Engineer: The target is a TY-Chap central domain-containing protein from Bacteroidales, possibly just one domain of it: MMTTKEIITKVVEKMGYRPEVDDDGDIYFWYQMKAIYVLTNGDDNFISIMHPQFYEIEEGQEALVLTVCNKMTRELKTVKVFLDKTFTSVSGTCELYFTDEDMLEKTLERALEVFGVLRTLFRLKMKEMEKE

The starting antibody Fv, with its heavy (H:) and light (L:) chains each numbered sequentially, is: VH: EVQLQESGPSLVKPSQTLSLTCSVTGDSVSSEIWSWIRKFPGNKLEYMGYINYSGRIYYHPSLKSRISITRDTSKNQYYLQLNSVTTEDTATYYCARGELDYWGQGTSVTVSS VL: DIVLTQSPATLSVTPGDSVSLSCRASQSIKKQLHWYQQKSHESPRLLIKYVPLRVSGIPSRFSGSGSGTDFTLSINSVETEDFGMYFCQQILNLPLTFGGGTKLEIK

Predicted complex (target, then binder):
Amino acid sequence: MMTTKEIITKVVEKMGYRPEVDDDGDIYFWYQMKAIYVLTNGDDNFISIMHPQFYEIEEGQEALVLTVCNKMTRELKTVKVFLDKTFTSVSGTCELYFTDEDMLEKTLERALEVFGVLRTLFRLKMKEMEKE
Amino acid sequence: EVQLQESGPSLVKPSQTLSLTCSVTGDSVSSEIWSWIRKFPGNKLEYMGYINYSGRIYYHPSLKSRISITRDTSKNQYYLQLNSVTTEDTATYYCARGELDYWGQGTSVTVSS
Amino acid sequence: DIVLTQSPATLSVTPGDSVSLSCRASQSIKKQLHWYQQKSHESPRLLIKYVPLRVSGIPSRFSGSGSGTDFTLSINSVETEDFGMYFCQQILNLPLTFGGGTKLEIK
Repeated sequence: MMTTKEIITKVVEKMGYRPEVDDDGDIYFWYQMKAIYVLTNGDDNFISIMHPQFYEIEEGQEALVLTVCNKMTRELKTVKVFLDKTFTSVSGTCELYFTDEDMLEKTLERALEVFGVLRTLFRLKMKEMEKE
Repeated sequence: EVQLQESGPSLVKPSQTLSLTCSVTGDSVSSEIWSWIRKFPGNKLEYMGYINYSGRIYYHPSLKSRISITRDTSKNQYYLQLNSVTTEDTATYYCARGELDYWGQGTSVTVSS
Repeated sequence: DIVLTQSPATLSVTPGDSVSLSCRASQSIKKQLHWYQQKSHESPRLLIKYVPLRVSGIPSRFSGSGSGTDFTLSINSVETEDFGMYFCQQILNLPLTFGGGTKLEIK
């Protein structure tokens, strides 16, 4: 019987990526030169796909960044963006339960498409809000 | 317009450290992914690694024991160090931005006694 | 590592000819392939990214096609400025890898 992590690893490998384990024991893989992390919630067929720390926050920008995070999370399907606890960077995540490998694969494909443009969209939204 | 310019020595002796600088204009080194690539005699290209907007680093596994990529955001520059060079490190070295859409002009480095 | 094999190694043509350059990957890379041109004494120039997307400013005579393992760069009506080296490059997995190149030369 495969664990949730084993199922996710199998699907990510099938999609052509190369999942690895970092020094902290977290699973990650490279997607278009971005490190994408996989977090689980035990063995409940849950996956949290994270693009960590894709935007560094400059001192004084915190309120603007919070506003952009809120707007983007309202506008993006399935992906949320948020500040880390230290208020030093912005990360993005897509979290879901899956019923089978085919659903997981299709959902991963969609999530990766968003993560591929996430930093670009965030930077554009920041510039738009600075003009207001 | 984004421009990248490599600089550094053209001749390095074996066992020494190769140090190169990439000077960037028209964009910030803190806002993108910045790579080093080299081209060997015979037109073989090798991706060496990057430093990205958050300071995270990737190194080609074959080089990771002797390569270092760093940046200085106040000078808008990023750097390559390659330790313990041999004649097999003779190549033209390029810096490049993002998904390799902008390249520097390249700097030729010869490793020879 | 994903290996990219380009063929032919050299292609001799007359300006005005139409040509096709091949790139074959050792495993599926989907559409995550880039094409570059490098003329003598110049740095590489990105032509096509994430096949078939032509980069802004690249002439329409350049087109990329393919998916999976087999890819083609087509040049309709080669111009004298097109002679040089052409490289394919995959962006699916790190390390990024390049093909060995095709030299396009005047007959």

Analyst: Every structure and binding effect discussed here is computed rather than measured.

Engineer: In the first round, is H:Ser31→Asn with H:Tyr53→Leu affinity-enhancing, affinity-reducing or neutral?

Analyst: Affinity-reducing, as predicted, so the start remains the running best. In CDR-H2, leucine keeps the target's Phe54 but loses Arg119, which the larger tyrosine reaches. The backbone hydrogen bond from H:31 shifts from Arg119 to Arg123, and H:Arg97 comes near Arg123, where like charges may repel.

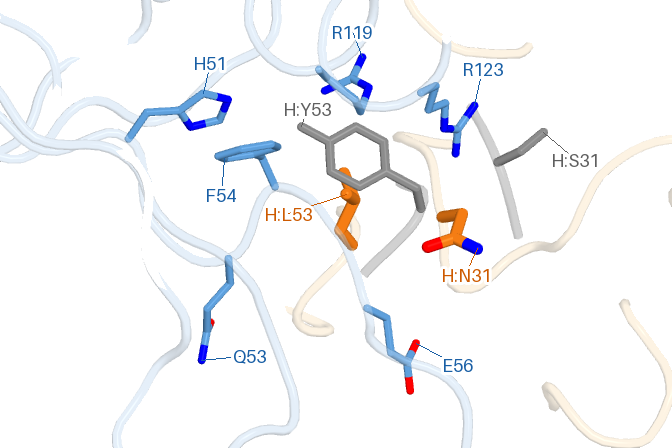
H:Tyr53→Leu and H:Ser31→Asn near Phe54, Arg119 and Arg123, with old side chains gray, new ones orange and target residues blue. Only one of the repeated predictions is pictured each time, with dashes for its possible hydrogen bonds; the text counts only contacts that most of the models share.

Engineer: Do H:Ser54→Tyr, H:Gly98→Val and L:Leu92→Thr leave binding intact?

Analyst: No, they severely impair predicted binding. Beforehand, H:Ser54 rests against Glu56, H:Gly98 grazes Met33 and L:Leu92 meets Tyr17. The variant cannot be placed reliably on the target, so its contacts offer no explanation.

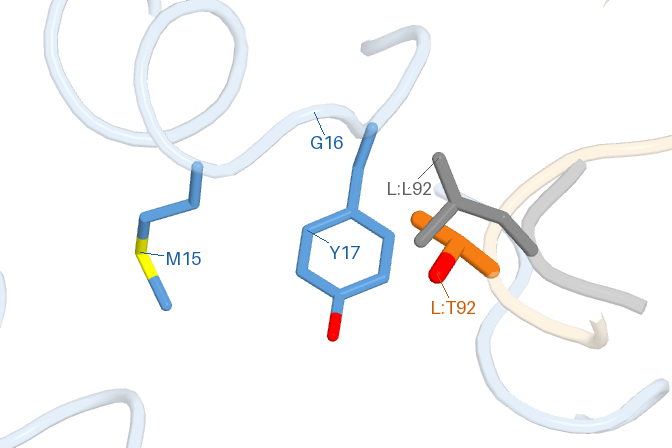
L:Leu92→Thr beside Met15, Gly16 and Tyr17.

Engineer: What do L:Arg54→Leu and L:Ile91→Asn do to binding?

Analyst: They greatly strengthen it in the prediction, and this becomes the running best. Neither residue at L:54 engages the target consistently. In CDR-L3, asparagine only brushes Gln32 and Met33, whereas isoleucine lies against Met33, and neighboring L:Leu92 adds contact with Gly16. These modest changes don't explain so large a gain.

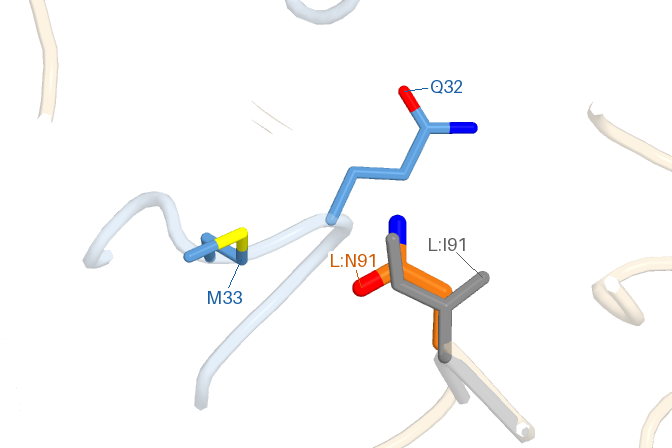
L:Ile91→Asn beside Gln32 and Met33.

Engineer: How would you classify H:Ser54→His with L:Lys30→Val?

Analyst: Strongly affinity-reducing, by computation. Histidine adds hydrogen bonds to Glu56 and the Gln53 backbone, but valine cannot replace the CDR-L1 lysine's bond to the Met15 backbone. H:Tyr50 also lets go of Met33. Those losses may outweigh both the new bonds and the salt bridges gained with Arg119 and Arg123.

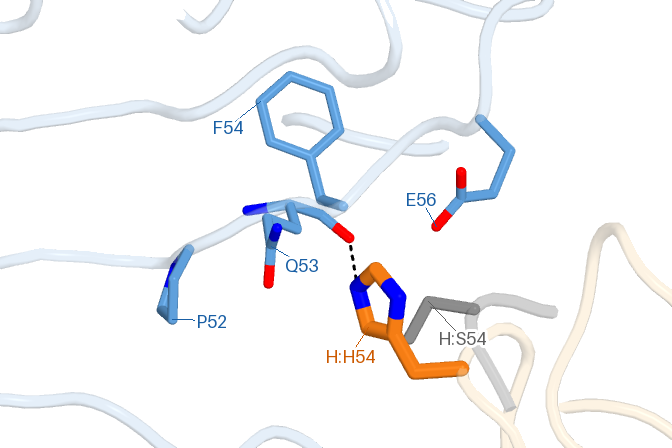
H:Ser54→His beside Gln53 and Glu56.

Engineer: Does binding survive L:Gln32→Asn and L:Leu92→Met?

Analyst: Yes, it is predicted to improve, and both substitutions join the running best. The shorter amide at L:32 still hydrogen-bonds to the target's Gln32, and methionine covers Gly16 and Tyr17 as leucine does. L:Asn91 now settles against Gln32, suggesting a snugger fit, though neither substitution can claim the gain alone.

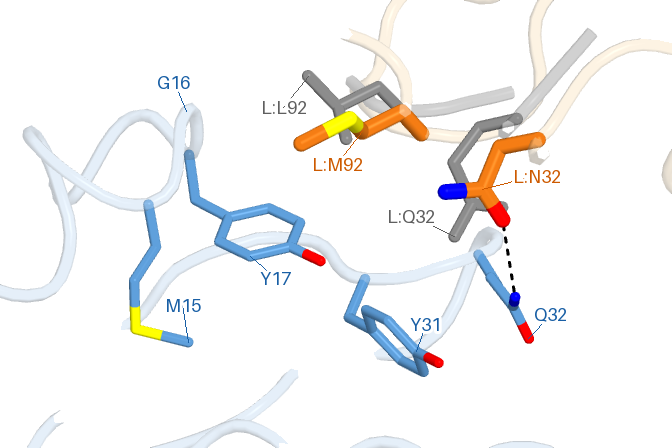
L:Leu92→Met and L:Gln32→Asn near Gly16, Tyr17 and Gln32.

Engineer: What happens with H:Ser35→Tyr, H:Arg56→Asn and L:Leu94→Arg?

Analyst: Modelled binding weakens sharply. Asparagine at H:56 gives up the long arginine's contacts with Trp30 and Ala35. H:35 still only skims Met33. Arginine at L:94 retains leucine's contacts but brings a charge against nonpolar Trp30 and Met33. H:Tyr58 loses Trp30 and H:Tyr50 loses its bond to Met33, so the grip on this patch seems to loosen.

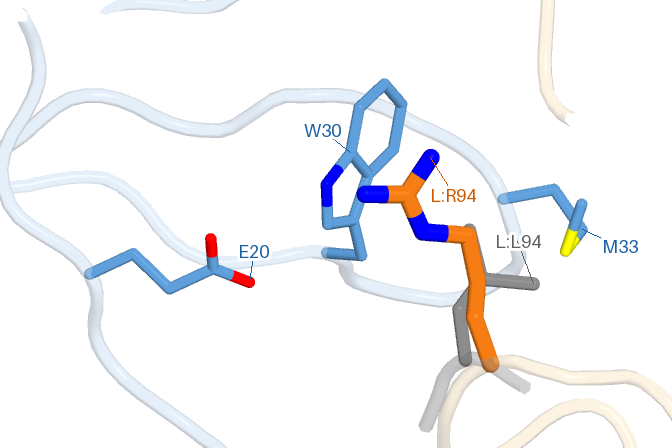
L:Leu94→Arg near Glu20, Trp30 and Met33.

Engineer: Which class fits H:Tyr58→Phe with L:Asn91→Thr?

Analyst: Affinity-reducing, by a wide predicted margin. Phenylalanine lacks only tyrosine's hydroxyl, yet loses its hold on Trp30. Threonine at L:91 gives up close contact with Gln32 and Met33, while H:Tyr50 releases Met33. Even conservative changes here appear able to unsettle their neighbors.

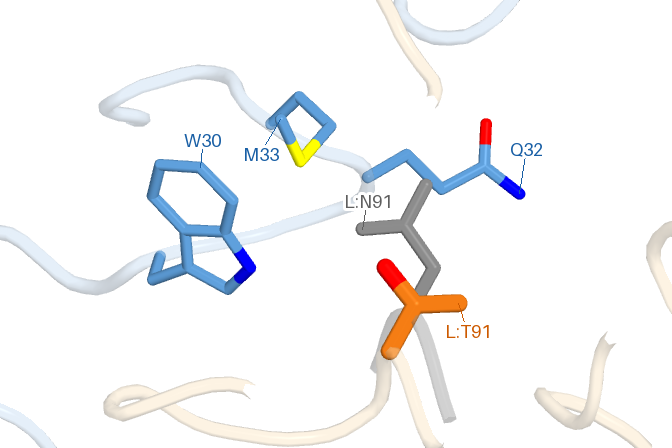
L:Asn91→Thr near Trp30, Gln32 and Met33.

Engineer: Is binding preserved with H:Tyr58→Leu, H:Glu99→His and L:Asn93→Asp?

Analyst: No, it is expected to suffer badly. Leucine hardly reaches Trp30, and histidine in CDR-H3 loosens glutamate's contact with Met33. Aspartate at L:93 trades the Gly16 backbone bond and Tyr17 contact for a salt bridge with Arg18. Since L:Asp1 loses its own bridge to Arg18, that may bring little net benefit.

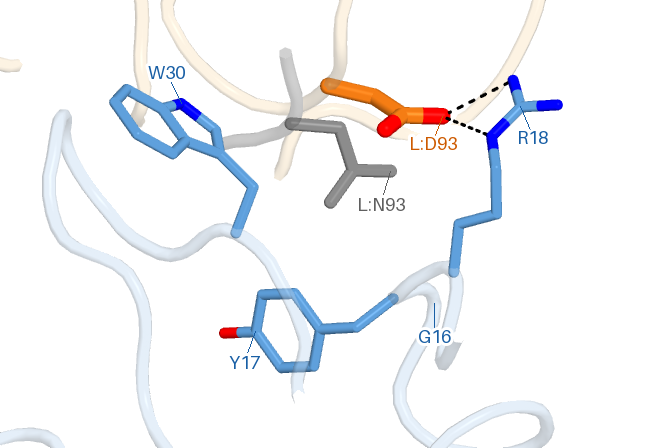
L:Asn93→Asp near Gly16, Tyr17 and Arg18.

Engineer: What is the effect of H:Ser35→Asp and L:Asn32→Gln?

Analyst: They weaken predicted binding. The longer amide at L:32 hydrogen-bonds to Tyr17 instead of Gln32, and L:Asn91 loses its close fit to Gln32. Aspartate in CDR-H1 stays at the fringe of Met33, possibly adding a charge with no partner.

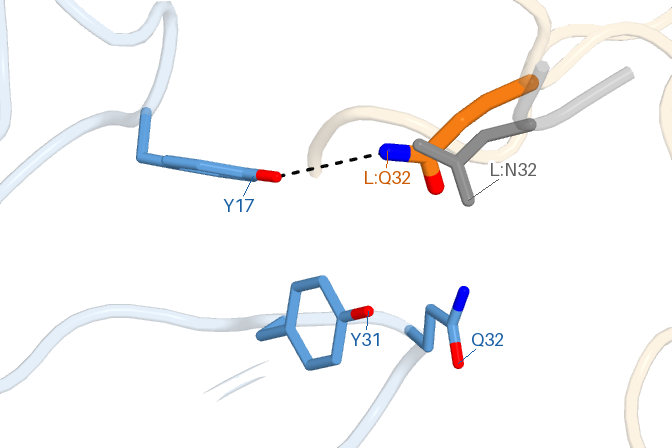
L:Asn32→Gln near Tyr17, Tyr31 and Gln32.

Engineer: Is H:Glu99→Ser with L:Pro95→Tyr enhancing, reducing or neutral?

Analyst: Heavily affinity-reducing in the model. The short serine loses Met33, and tyrosine drops proline's faint contact with Arg18. Despite a few new contacts elsewhere, H:Arg56 leaves Trp30 and Ala35, and the L:Asp1 salt bridge disappears. Proline may be needed to hold CDR-L3 in shape, although this pair cannot establish that.

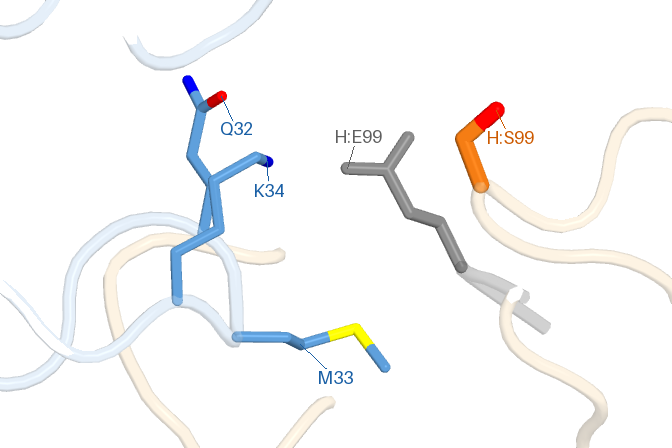
H:Glu99→Ser near Gln32, Met33 and Lys34.

Engineer: Do H:Ile57→Ser and H:Tyr58→Glu keep binding intact?

Analyst: No, they impair computed binding. Both CDR-H2 positions lose Trp30, which isoleucine merely skirts but tyrosine leans on. H:Arg56 loses it too, and H:Tyr50 hydrogen-bonds to Trp30 in place of the Met33 backbone. Phenylalanine, leucine and glutamate all fail to reproduce tyrosine's contact, suggesting that its ring and hydroxyl both matter.

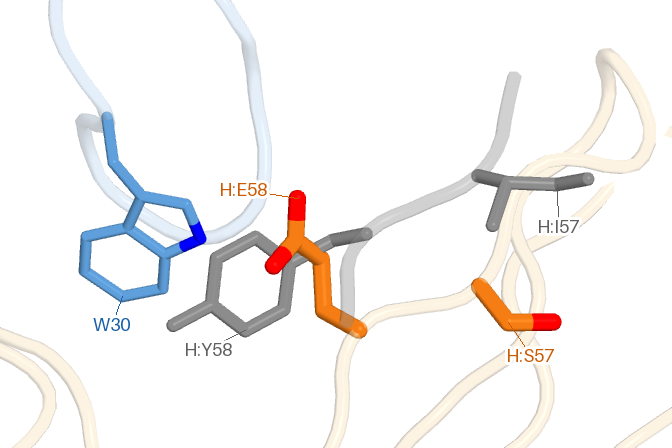
H:Tyr58→Glu and H:Ile57→Ser beside Trp30.

Engineer: What do L:Asn32→Gln, L:Asn91→Met and L:Met92→Leu do?

Analyst: They weaken binding, according to the prediction. All three keep their partners: Gln32 for L:32, Gln32 and Met33 for L:91, and Gly16 and Tyr17 for L:92. H:Glu99 slips off Met33, but otherwise the contacts say little about the decline.

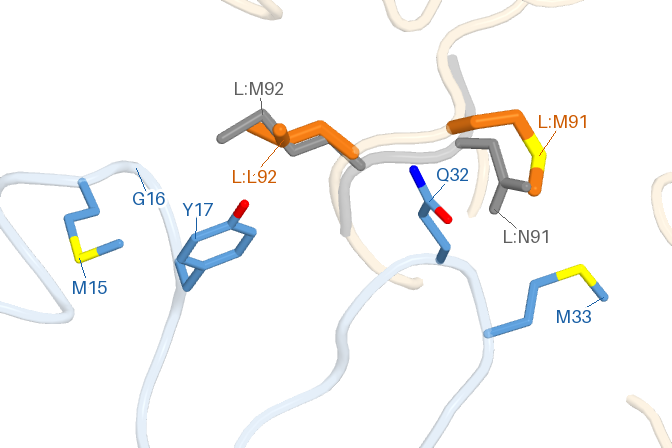
L:Met92→Leu and L:Asn91→Met near Gly16, Tyr17, Gln32 and Met33.

Engineer: How do you classify H:Ser31→Asp, L:Asn93→Tyr and L:Leu94→Met together?

Analyst: Affinity-enhancing, as modelled, and all three enter the running best. Tyrosine spreads over Gly16 and Tyr17 and hydrogen-bonds to the Met15 backbone rather than that of Gly16. L:Lys30 leaves Met15 for a salt bridge with Glu109, and L:Met92 gains a backbone bond to Gln32. Methionine at L:94 keeps Trp30 and Met33 but loses the backbone bond to Arg18. H:Asp31 keeps its backbone bond to Arg119, and its charge plausibly suits that basic helix. The credit belongs to the set.

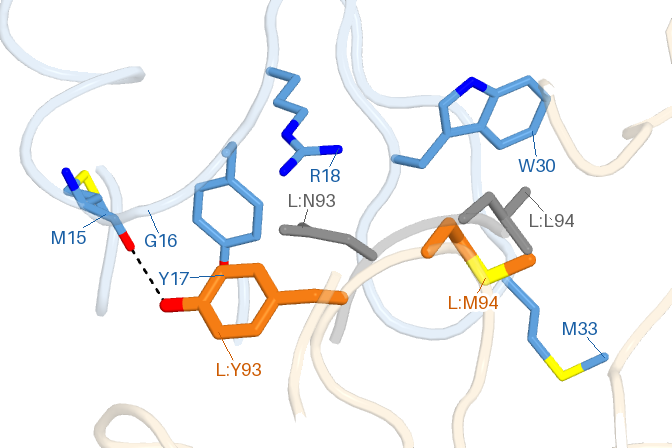
L:Asn93→Tyr and L:Leu94→Met near Met15, Gly16, Tyr17, Trp30 and Met33.

Engineer: Does binding hold with H:Tyr50→Ser and L:Tyr93→Lys?

Analyst: No, it is predicted to decline. Lysine preserves tyrosine's contacts at L:93, which points suspicion at CDR-H2. There, serine is too small to cover Trp30 and Met33 and loses the bond to the Met33 backbone. H:Asn52 picks up that bond, but H:Arg56 loses Trp30 and Ala35.

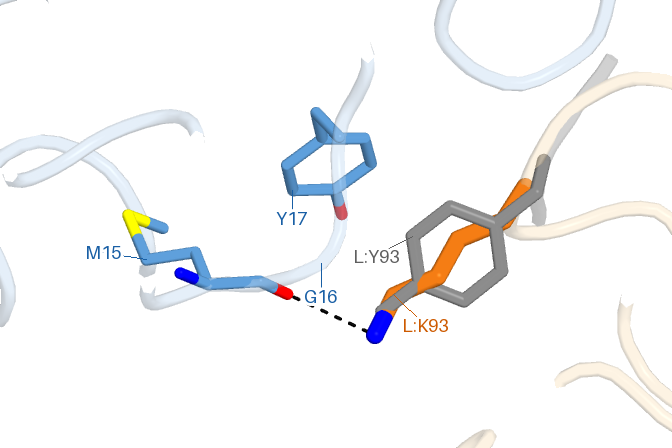
L:Tyr93→Lys beside Met15, Gly16 and Tyr17.

Engineer: How does binding respond to H:Ser54→Pro and L:Tyr93→Trp?

Analyst: It weakens greatly in the model. Proline loosens the contact with Glu56 and may distort CDR-H2, since H:Tyr50 loses Met33 and H:Arg56 loses Trp30. The bulkier tryptophan shifts from Met15 and Tyr17 toward Arg18, hydrogen-bonding to the Gly16 backbone.

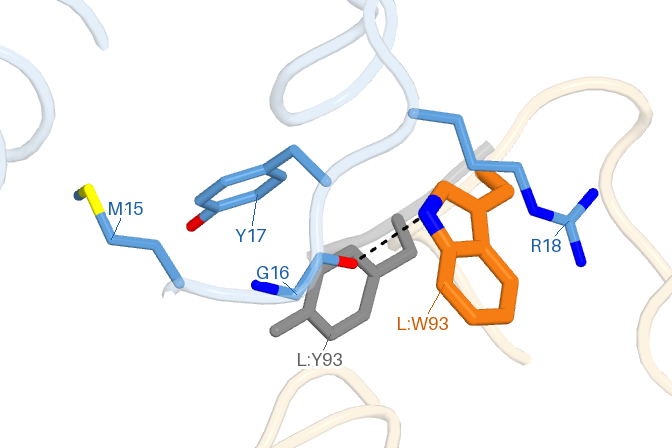
L:Tyr93→Trp near Met15, Gly16, Tyr17 and Arg18.

Engineer: Which class does L:Asn32→Lys with L:Tyr93→Met fall into?

Analyst: Neutral in predicted affinity, so the running best stays. Lysine exchanges the Gln32 hydrogen bond for a salt bridge with Glu113. Methionine cannot make tyrosine's bond to Met15, but lies against Tyr17 and Trp30. Elsewhere, H:Asp31 pairs with Arg123 while H:Arg56 loses Trp30 and Ala35. Gains and losses apparently cancel.

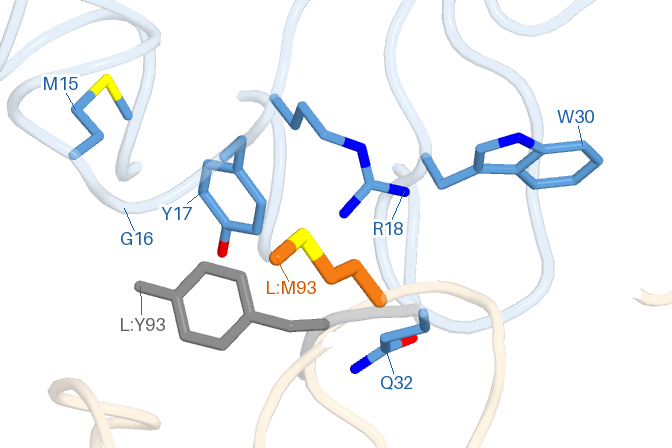
L:Tyr93→Met near Met15, Tyr17 and Trp30.

Engineer: Do H:Ser54→Asp, L:Tyr50→Asn and L:Tyr93→Ser leave binding intact?

Analyst: No, computed binding falls steeply. Aspartate eases away from Glu56, perhaps through charge repulsion. Asparagine in CDR-L2 scarcely reaches Gln32, where the tyrosine ring rests, and serine at L:93 abandons Met15, Gly16 and Tyr17. New polar contacts from the heavy chain seem not to make up for two lost rings.

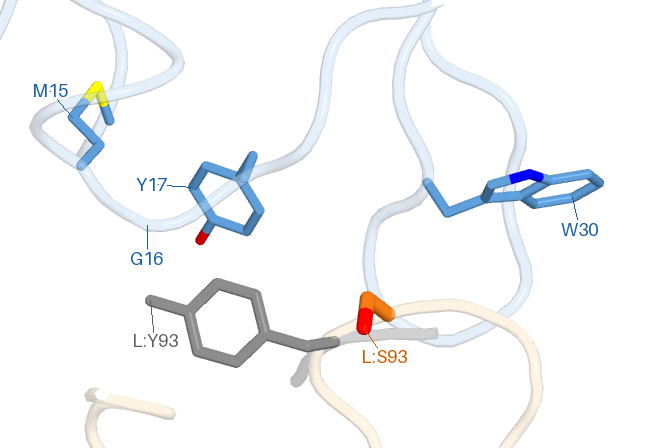
L:Tyr93→Ser near Met15, Gly16, Tyr17 and Trp30.

Engineer: Which design is best overall?

Analyst: The one carrying H:Ser31→Asp, L:Gln32→Asn, L:Arg54→Leu, L:Ile91→Asn, L:Leu92→Met, L:Asn93→Tyr and L:Leu94→Met. It is predicted to bind far better than the start, with a confidently modelled interface: VH: EVQLQESGPSLVKPSQTLSLTCSVTGDSVSDEIWSWIRKFPGNKLEYMGYINYSGRIYYHPSLKSRISITRDTSKNQYYLQLNSVTTEDTATYYCARGELDYWGQGTSVTVSS VL: DIVLTQSPATLSVTPGDSVSLSCRASQSIKKNLHWYQQKSHESPRLLIKYVPLLVSGIPSRFSGSGSGTDFTLSINSVETEDFGMYFCQQNMYMPLTFGGGTKLEIK

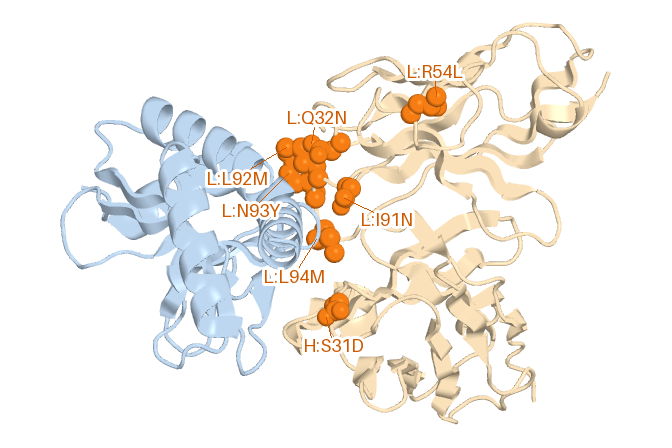
The final complex, with the target pale blue, the binder pale orange and side chains that differ from the start as orange spheres.

Engineer: What does this target want from a binder?

Analyst: The predictions favor aromatic and long nonpolar surfaces around Trp30 and Met33, supplied by H:Ile33, H:Tyr50, H:Arg56, H:Tyr58, L:Met94 and L:Leu96. Every round that breaks H:Tyr50's bond to the Met33 backbone fares worse. Around Gln32, they favor L:Tyr50 and small amides at L:32 and L:91. Along Met15 to Tyr17, they favor L:Met92 and a sizeable side chain at L:93, preferably one that can hydrogen-bond to the backbone, as tyrosine does.

At the edges, they favor H:Tyr53 against Phe54 and Arg119, and complementary charges: H:Asp31 and H:Glu32 near Arg119 and Arg123, L:Lys30 with Glu109, and L:Asp1 with Arg18.

They argue against replacing the CDR-H2 tyrosines or H:Ser54, and against trading close contact with Trp30 and Met33 for extra salt bridges. Because the substitutions come in groups, these preferences remain inferences about individual positions.